# Editing a nanobody against an arginine repressor

The target was an arginine repressor from Acidobacteriota, possibly just one domain of the protein.

Target sequence: MNLDEAILSHLSRRPITEQADLLALLKTEGYDLTLSTLSRHFKKLNVRKEDGRYQRMRPAAVPTHPFTLQKVPPILIVVKTTPGFAQPMALALDQAALPSLAGTIAGDDTIFLAPREAALLDRLEQEVRGRLAMGL

Starting nanobody, numbered sequentially along the chain like the target: EVQLQASGGGLVQPGGSLRLSCAASGITVSSAPWSWYRQAPGKQREVVATILISGGADYQDSVEGRFTISRDMAKNTVYLQMNSLKPEDTAVYFCNAIRVDPGLEEYWGQGTQVTVSS

The two are predicted to dock like this:
Amino acid sequence: MNLDEAILSHLSRRPITEQADLLALLKTEGYDLTLSTLSRHFKKLNVRKEDGRYQRMRPAAVPTHPFTLQKVPPILIVVKTTPGFAQPMALALDQAALPSLAGTIAGDDTIFLAPREAALLDRLEQEVRGRLAMGL
Amino acid sequence: EVQLQASGGGLVQPGGSLRLSCAASGITVSSAPWSWYRQAPGKQREVVATILISGGADYQDSVEGRFTISRDMAKNTVYLQMNSLKPEDTAVYFCNAIRVDPGLEEYWGQGTQVTVSS
Repeated sequence: MNLDEAILSHLSRRPITEQADLLALLKTEGYDLTLSTLSRHFKKLNVRKEDGRYQRMRPAAVPTHPFTLQKVPPILIVVKTTPGFAQPMALALDQAALPSLAGTIAGDDTIFLAPREAALLDRLEQEVRGRLAMGL
Repeated sequence: EVQLQASGGGLVQPGGSLRLSCAASGITVSSAPWSWYRQAPGKQREVVATILISGGADYQDSVEGRFTISRDMAKNTVYLQMNSLKPEDTAVYFCNAIRVDPGLEEYWGQGTQVTVSS
């Protein structure tokens, strides 16, 4: 279990109200941290103290918009969506680090996506549909 | 100056009980998490029990249900009640505190020997 997984595990199992308590729990698992190291991981994981306890905060989601998706073999996927929303949707897809995605180009209502190679076109379609269905 | 004085060890038969004490000065027991560690001959030091500032406790699997960590605010002391002792519990036991304000400091008490033999 890596450090980030250990942190989130302890935060989910019990309310943690003090950094010292989390450090003590992590030390029992063999993680000997400084406060500055813990603070960096909190920023990475988007962990803050809210309602008296440390917890992971979800980033604000881009609103879900209707879309259509069409494969254009061998190397293109075309996504159509609400005018004005293609660019934020494409940014979210780029930031999702989809394994099969080489890149995107977005206009006002249209996104072109390219797979890393032609053999990945079907895989990329599945990754993109799954990500868009989750609301980005 | 922070000082931790562990005591209460001794020789006991299997199935017996002991209560270890860690008297603290220079630090308030409710303001820090506390742990008991043990080290058997030829083995690495291992955590046995931890009590958090919040009051929650965490135990090594091999002692859960037999050992209880607690603290007494009036005496400024942390305890480890050890019941149903087994020969494998034989070790030197150490108390430990972590203080994060003003900076991260770790404090250790002297070891107290616990020997479980027939």

Every structure and outcome here was predicted by computer, and none has been tested in the lab.

## CDR2 and neighbouring CDR1

Round 1 made two edits in the binder's CDR2, L52→N/I53→M. L52 had rested against the target's D21 and L25, while I53 lay against the target's E18 and D21 and hydrogen-bonded to D21 through its backbone. Predicted binding was far weaker than for the starting design, which stayed in place. The variant had no reliable pose, so we had no new contacts to inspect. A polar asparagine may be a poor cover for the target's L25, but the two edits could not be separated.

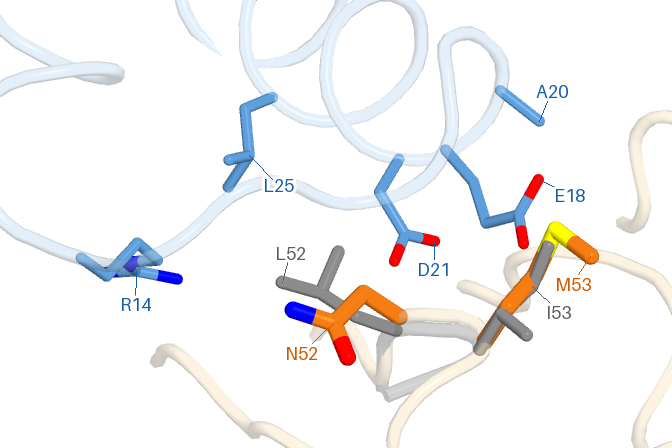
L52→N/I53→M laid onto the earlier pose near the target's R14, E18, A20, D21 and L25, with old side chains in gray, new ones in orange and target residues in blue. In every panel, a dashed line is a polar contact in that particular model; only those that persist from model to model count as bonds in the text.

Round 2 changed that same leucine alone, with L52→R. You might expect arginine to pair with the target's D21, or you might worry about the neighbouring L25. The edit was predicted to be very harmful, and again no dependable pose emerged. Any attraction to the aspartate apparently could not make up for losing a compact hydrophobic side chain.

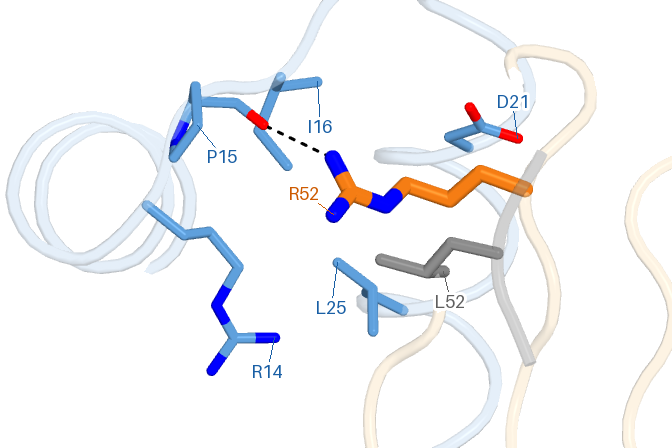
L52→R with the target's R14, P15, I16, D21 and L25.

Round 3 tried P33→L/D58→K. The binder's P33, in CDR1, had sat on the target's A20 and A24, and D58, in CDR2, had formed a salt bridge with the target's R14 and touched L25. Predicted affinity decreased, and we kept the starting design. With the placement uncertain, two explanations remained open: leucine may have crowded the alanines, or lysine may have been repelled by R14.

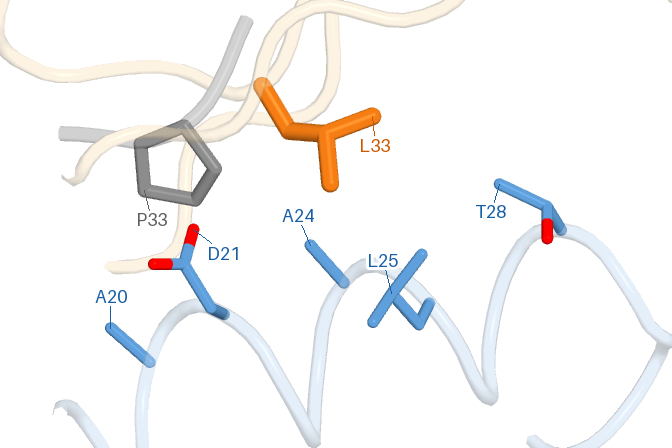
P33→L with the target's A20, D21, A24, L25 and T28.

## The CDR3 loop

Round 4 brought us to CDR3, with I98→L/L104→V. The binder's I98 had contacted the target's A24, and L104 had only grazed the target's L23, L33 and T34. This pair was predicted to improve binding, and it became the best design so far. L98 reached the target's L23 as well as A24, while V104 kept the light contacts and added one with L35. Both edits preserved hydrophobic character while changing shape, which probably gave a closer fit to this leucine-rich surface. Neither could be credited alone.

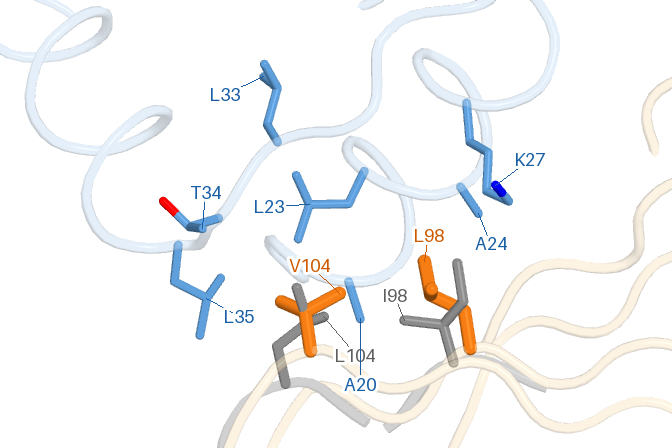
I98→L/L104→V with the target's A20, L23, A24, K27, L33, T34 and L35.

Round 5 added P102→D/G103→E, at two binder positions that had made no lasting contact with the target. Predicted binding was stronger, so both edits were carried forward. The new acidic residues merely brushed the target's L35, which hardly explains the gain. But the binder's V100 now also met the target's L23. Replacing proline and glycine changes the backbone shapes a loop prefers, so the benefit may have been indirect.

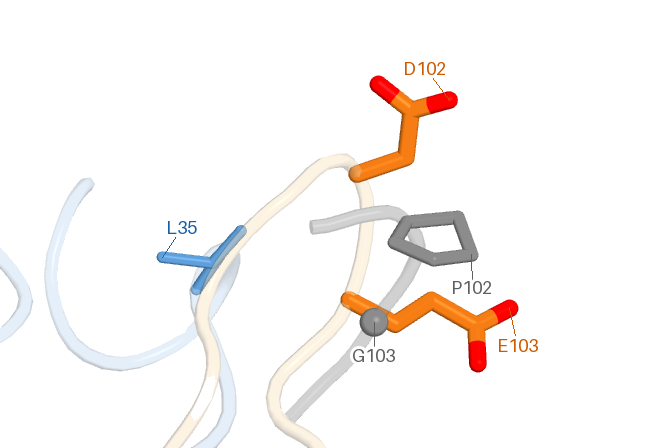
P102→D/G103→E with the target's L35.

## CDR2 and CDR3 along the target's helix

Round 6 combined S54→D/V100→I. The binder's S54 had made a backbone hydrogen bond to the target's D21, and V100 had nestled against the target's A20, L23 and L35. The combination was predicted to impair binding and was dropped. I100 kept the valine's contacts and added the target's Q19, but D54 no longer made the hydrogen bond and put a negative charge beside D21. That repulsion was the likelier cause, although isoleucine was never tried by itself.

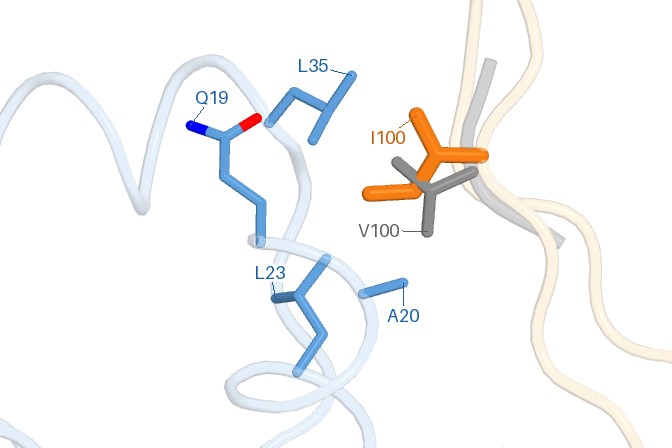
V100→I with the target's Q19, A20, L23 and L35.

Round 7 introduced I53→F/G56→K in CDR2. I53 had touched the target's E18 and D21, with its backbone bond to D21, and G56 had just skimmed the target's R14. Predicted affinity fell sharply against the best design so far. F53 kept the E18 contact and the backbone bond but no longer packed against D21, and K56 found no steady partner. Nearby, the binder's L52 lost a contact it had by then with R14, and S54 lost its bond to D21. One or both of the larger side chains probably shifted the loop.

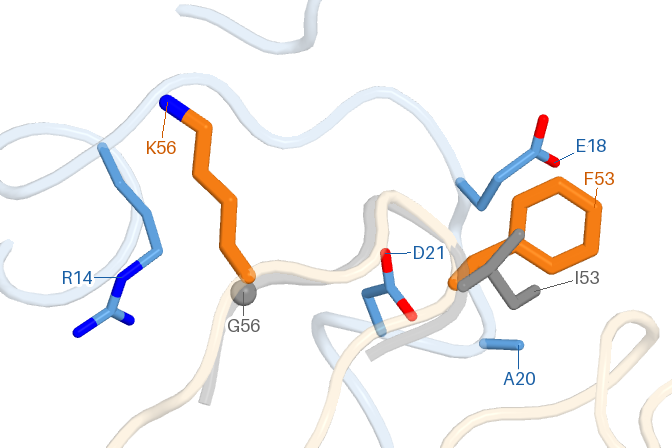
I53→F/G56→K with the target's R14, E18, A20 and D21.

Round 8 was a single edit, D58→W. Remember that this binder aspartate had a salt bridge to the target's R14 and a contact with L25. The change was predicted to be helpful, and it joined the best design so far. W58 gave up the salt bridge and lay across the target's L25 and T28, while the binder's L98 gained a contact with K27. An exposed salt bridge is often worth little because water competes for both charges, so covering nonpolar surface with a broad ring was probably the better trade.

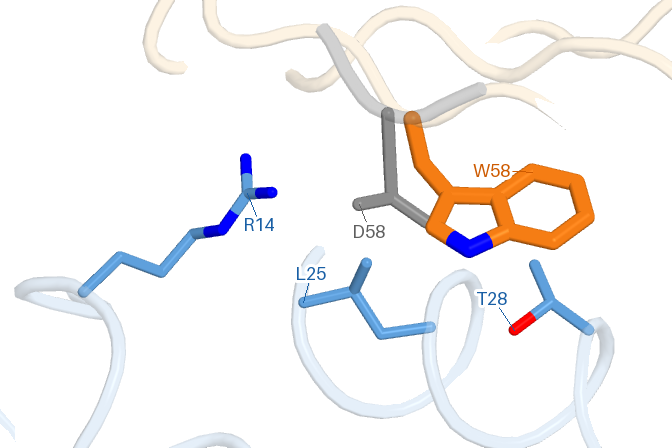
D58→W with the target's R14, L25 and T28.

## Positions in CDR3 and CDR1

Round 9 tested L98→R, replacing a binder leucine that touched the target's L23, A24 and K27. Predicted binding became much weaker, and the leucine stayed. R98 did form a salt bridge with the target's D32, but it lost the leucine's packing and came close to the positively charged K27. Elsewhere, the binder's L52 let go of the target's R14 and V104 let go of L35, while E106 was relieved of an unfavorable approach to D32. Those electrostatic gains apparently counted for less than the lost packing and the new repulsion.

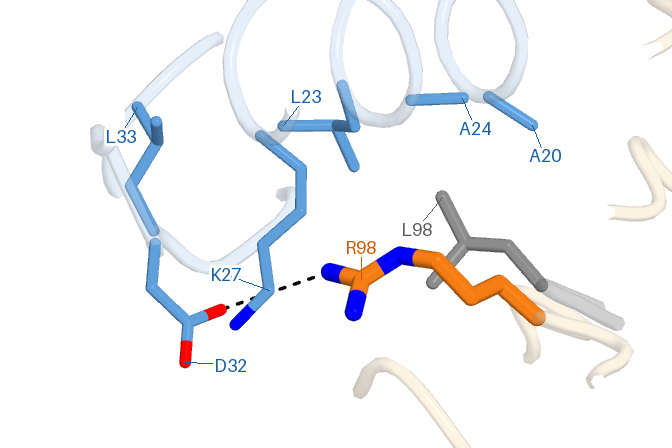
L98→R with the target's A20, L23, A24, K27, D32 and L33.

Round 10 made the edit D101→I, where the binder's aspartate had only a glancing contact with the target's L35. It was predicted to be harmless, with about the same binding as before, and it was not adopted. I101 made no consistent contact, and the binder's V100 lost touch with the target's L23. The added hydrophobic group seemed to have nothing within reach to cover.

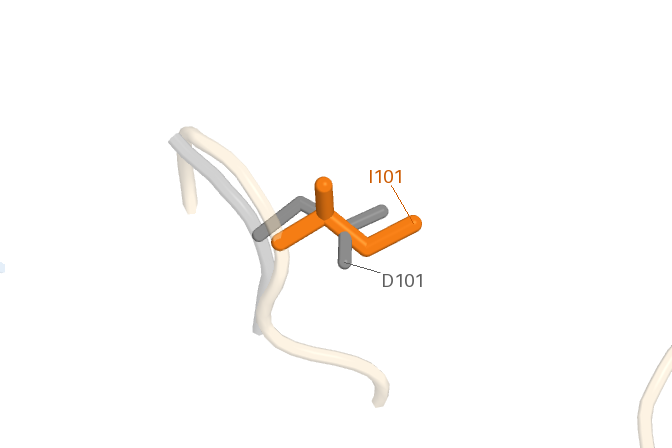
D101→I, with no target residue close enough to be drawn.

Round 11 paired P33→E/L98→N. The binder's proline had covered the target's A20 and A24, and the leucine had covered L23, A24 and K27. Predicted affinity dropped steeply, and the variant could not be placed with confidence. Both edits put polar groups against a largely nonpolar face of the helix, a plausible cause, though we could not divide the effect between them.

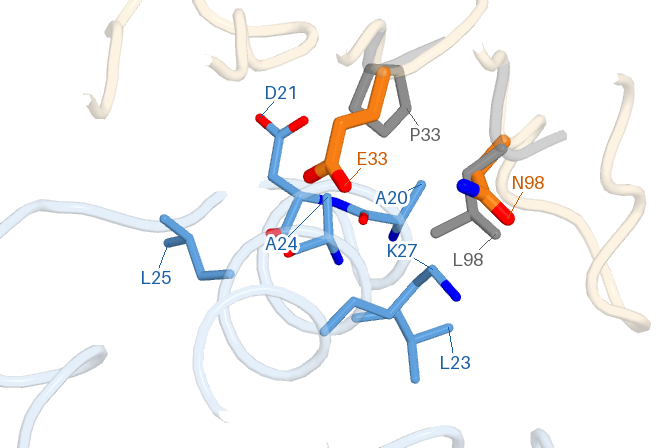
P33→E/L98→N laid onto the earlier pose with the target's A20, D21, L23, A24, L25 and K27.

## Around the target's D21 and L25

Round 12 tried L52→Q/D102→N. In the best design so far, L52 touched the target's R14, D21 and L25, whereas D102 only brushed L35. These edits were predicted to impair binding severely, leaving no trustworthy pose. Given its closer contacts and the earlier arginine result, position 52 was the main suspect, but the other edit could have contributed.

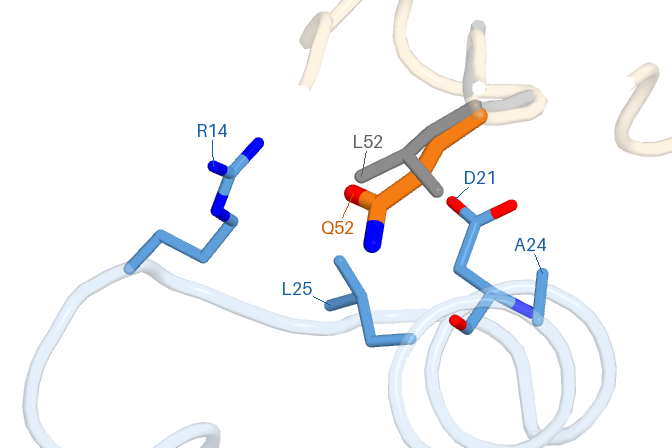
L52→Q laid onto the earlier pose with the target's R14, D21, A24 and L25.

Round 13 made the single edit L52→Y, offering an aromatic ring to the same three target residues, R14, D21 and L25. Predicted binding was far weaker, and the pose was again unresolved. Tyrosine has plenty of nonpolar surface, so the site seemed to care about size and shape too.

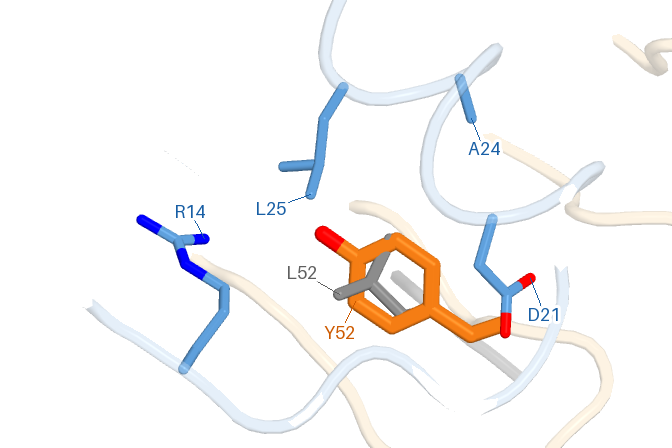
L52→Y with the target's R14, D21, A24 and L25.

Round 14 replaced two binder leucines with L52→R/L98→Y. The first had lain against the target's R14, D21 and L25, and the second against L23, A24 and K27. The pair was predicted to be very harmful and gave no credible pose. Arginine at 52 had already done similar damage alone, so we learned little about tyrosine at 98.

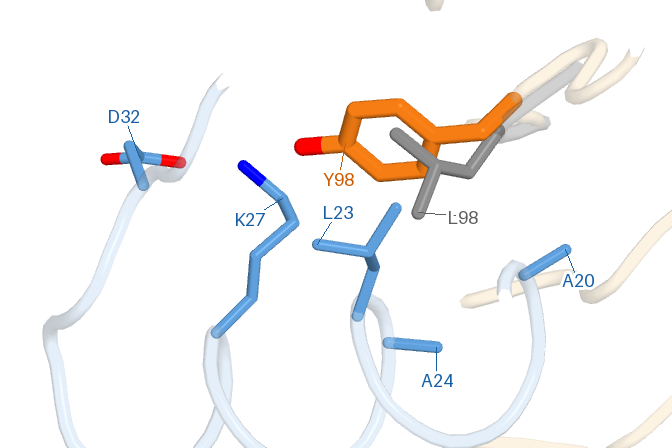
L98→Y laid onto the earlier pose with the target's A20, L23, A24, K27 and D32.

Round 15 turned to I53→N. The binder's isoleucine had leaned on the target's E18 and D21 and made its backbone bond to D21. Predicted affinity decreased, so isoleucine was retained. N53 kept the backbone bond and the E18 contact and added a hydrogen bond to E18, while the binder's S54 gained another to D21. However, the packing of residue 53 on D21 disappeared, as did the contact between the binder's V100 and the target's L23. The new hydrogen bonds probably just replaced bonds to water, without repaying the lost packing.

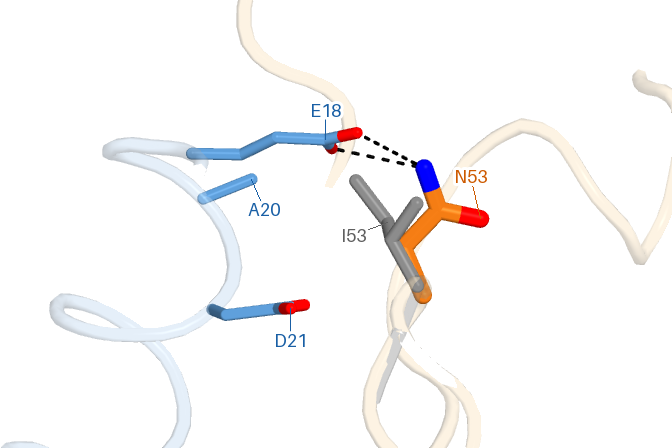
I53→N with the target's E18, A20 and D21.

Round 16 made the edits S54→F/G56→V. The binder's serine had supplied a backbone bond to the target's D21, and the glycine had lightly touched R14. Predicted binding was much weaker, and neither edit was kept. F54 lay against R14 and D21 but lacked the hydrogen bond, and V56 made no stable contact. The binder's L52 also lost the target's R14, and V100 lost L23. As in round 7, adding bulk to this turn and removing its glycine may have disturbed how CDR2 sat.

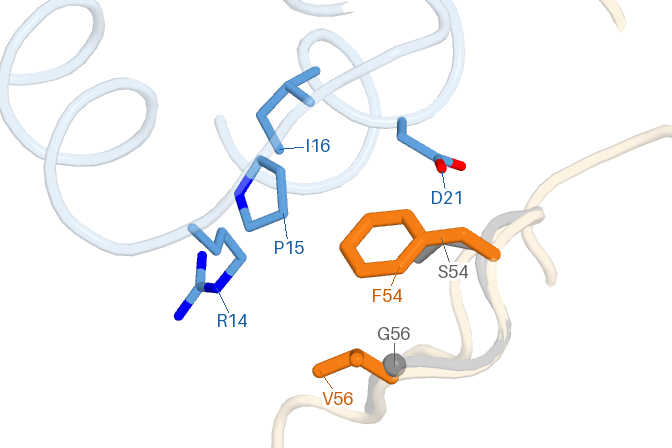
S54→F/G56→V with the target's R14, P15, I16 and D21.

Round 17 tested L52→D, putting an acid where the binder's leucine had met the target's R14, D21 and L25. The edit was predicted to impair binding greatly, with no reliable pose to examine. Aspartate might have paired with R14, but it would also have faced D21 and covered L25 poorly. Taken together, the variants at 52 suggested a site fitted to leucine's shape as well as its hydrophobicity.

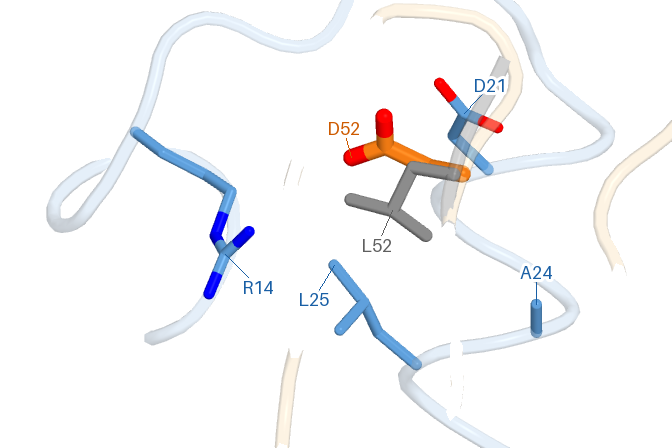
L52→D laid onto the earlier pose with the target's R14, D21, A24 and L25.

## The whole interface

The overall best was the design from round 8, carrying D58→W/I98→L/P102→D/G103→E/L104→V. Its predicted binding was far stronger than that of the starting nanobody, and its interface was modelled with confidence.

Final sequence: EVQLQASGGGLVQPGGSLRLSCAASGITVSSAPWSWYRQAPGKQREVVATILISGGAWYQDSVEGRFTISRDMAKNTVYLQMNSLKPEDTAVYFCNALRVDDEVEEYWGQGTQVTVSS

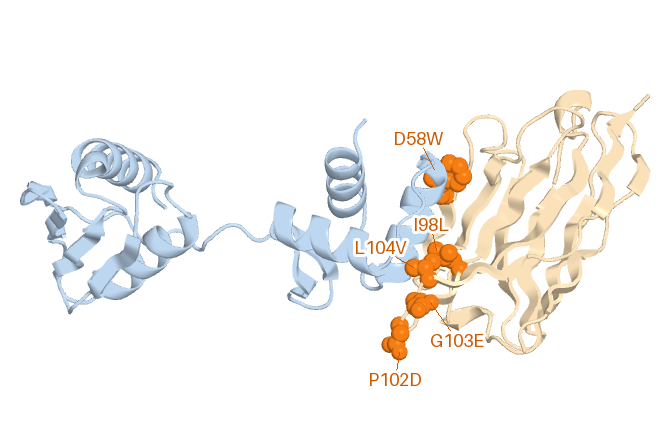
The whole final complex, with the target in pale blue, the binder in pale orange and side chains that differ from the start as orange spheres.

So what did this target want? The predictions favored well-fitted nonpolar side chains along its helix from A20 to T28. The binder's P33 covered A20 and A24, L52 and W58 shared L25, and W58 joined the framework's V47 at T28. In CDR3, L98 and V100 converged on the target's L23, while V104 ended up against T34 and L35. The binder's E106 kept a salt bridge to K27, although it was never edited.

Around the target's D21, the predictions favored leucine at binder position 52, isoleucine at 53, and the small S54 and G56, preserving the backbone hydrogen bonds from 53 and 54. Acidic residues at 102 and 103 were favored as a pair, perhaps through loop shape, while position 101 seemed to matter little.

They argued against charged, polar or bulky replacements at 52 and arginine at 98, and, less certainly because the edits came in pairs, against replacing P33, placing an acid at 54 or enlarging the CDR2 turn. Above all, they disfavored giving up good packing to gain a salt bridge or a hydrogen bond.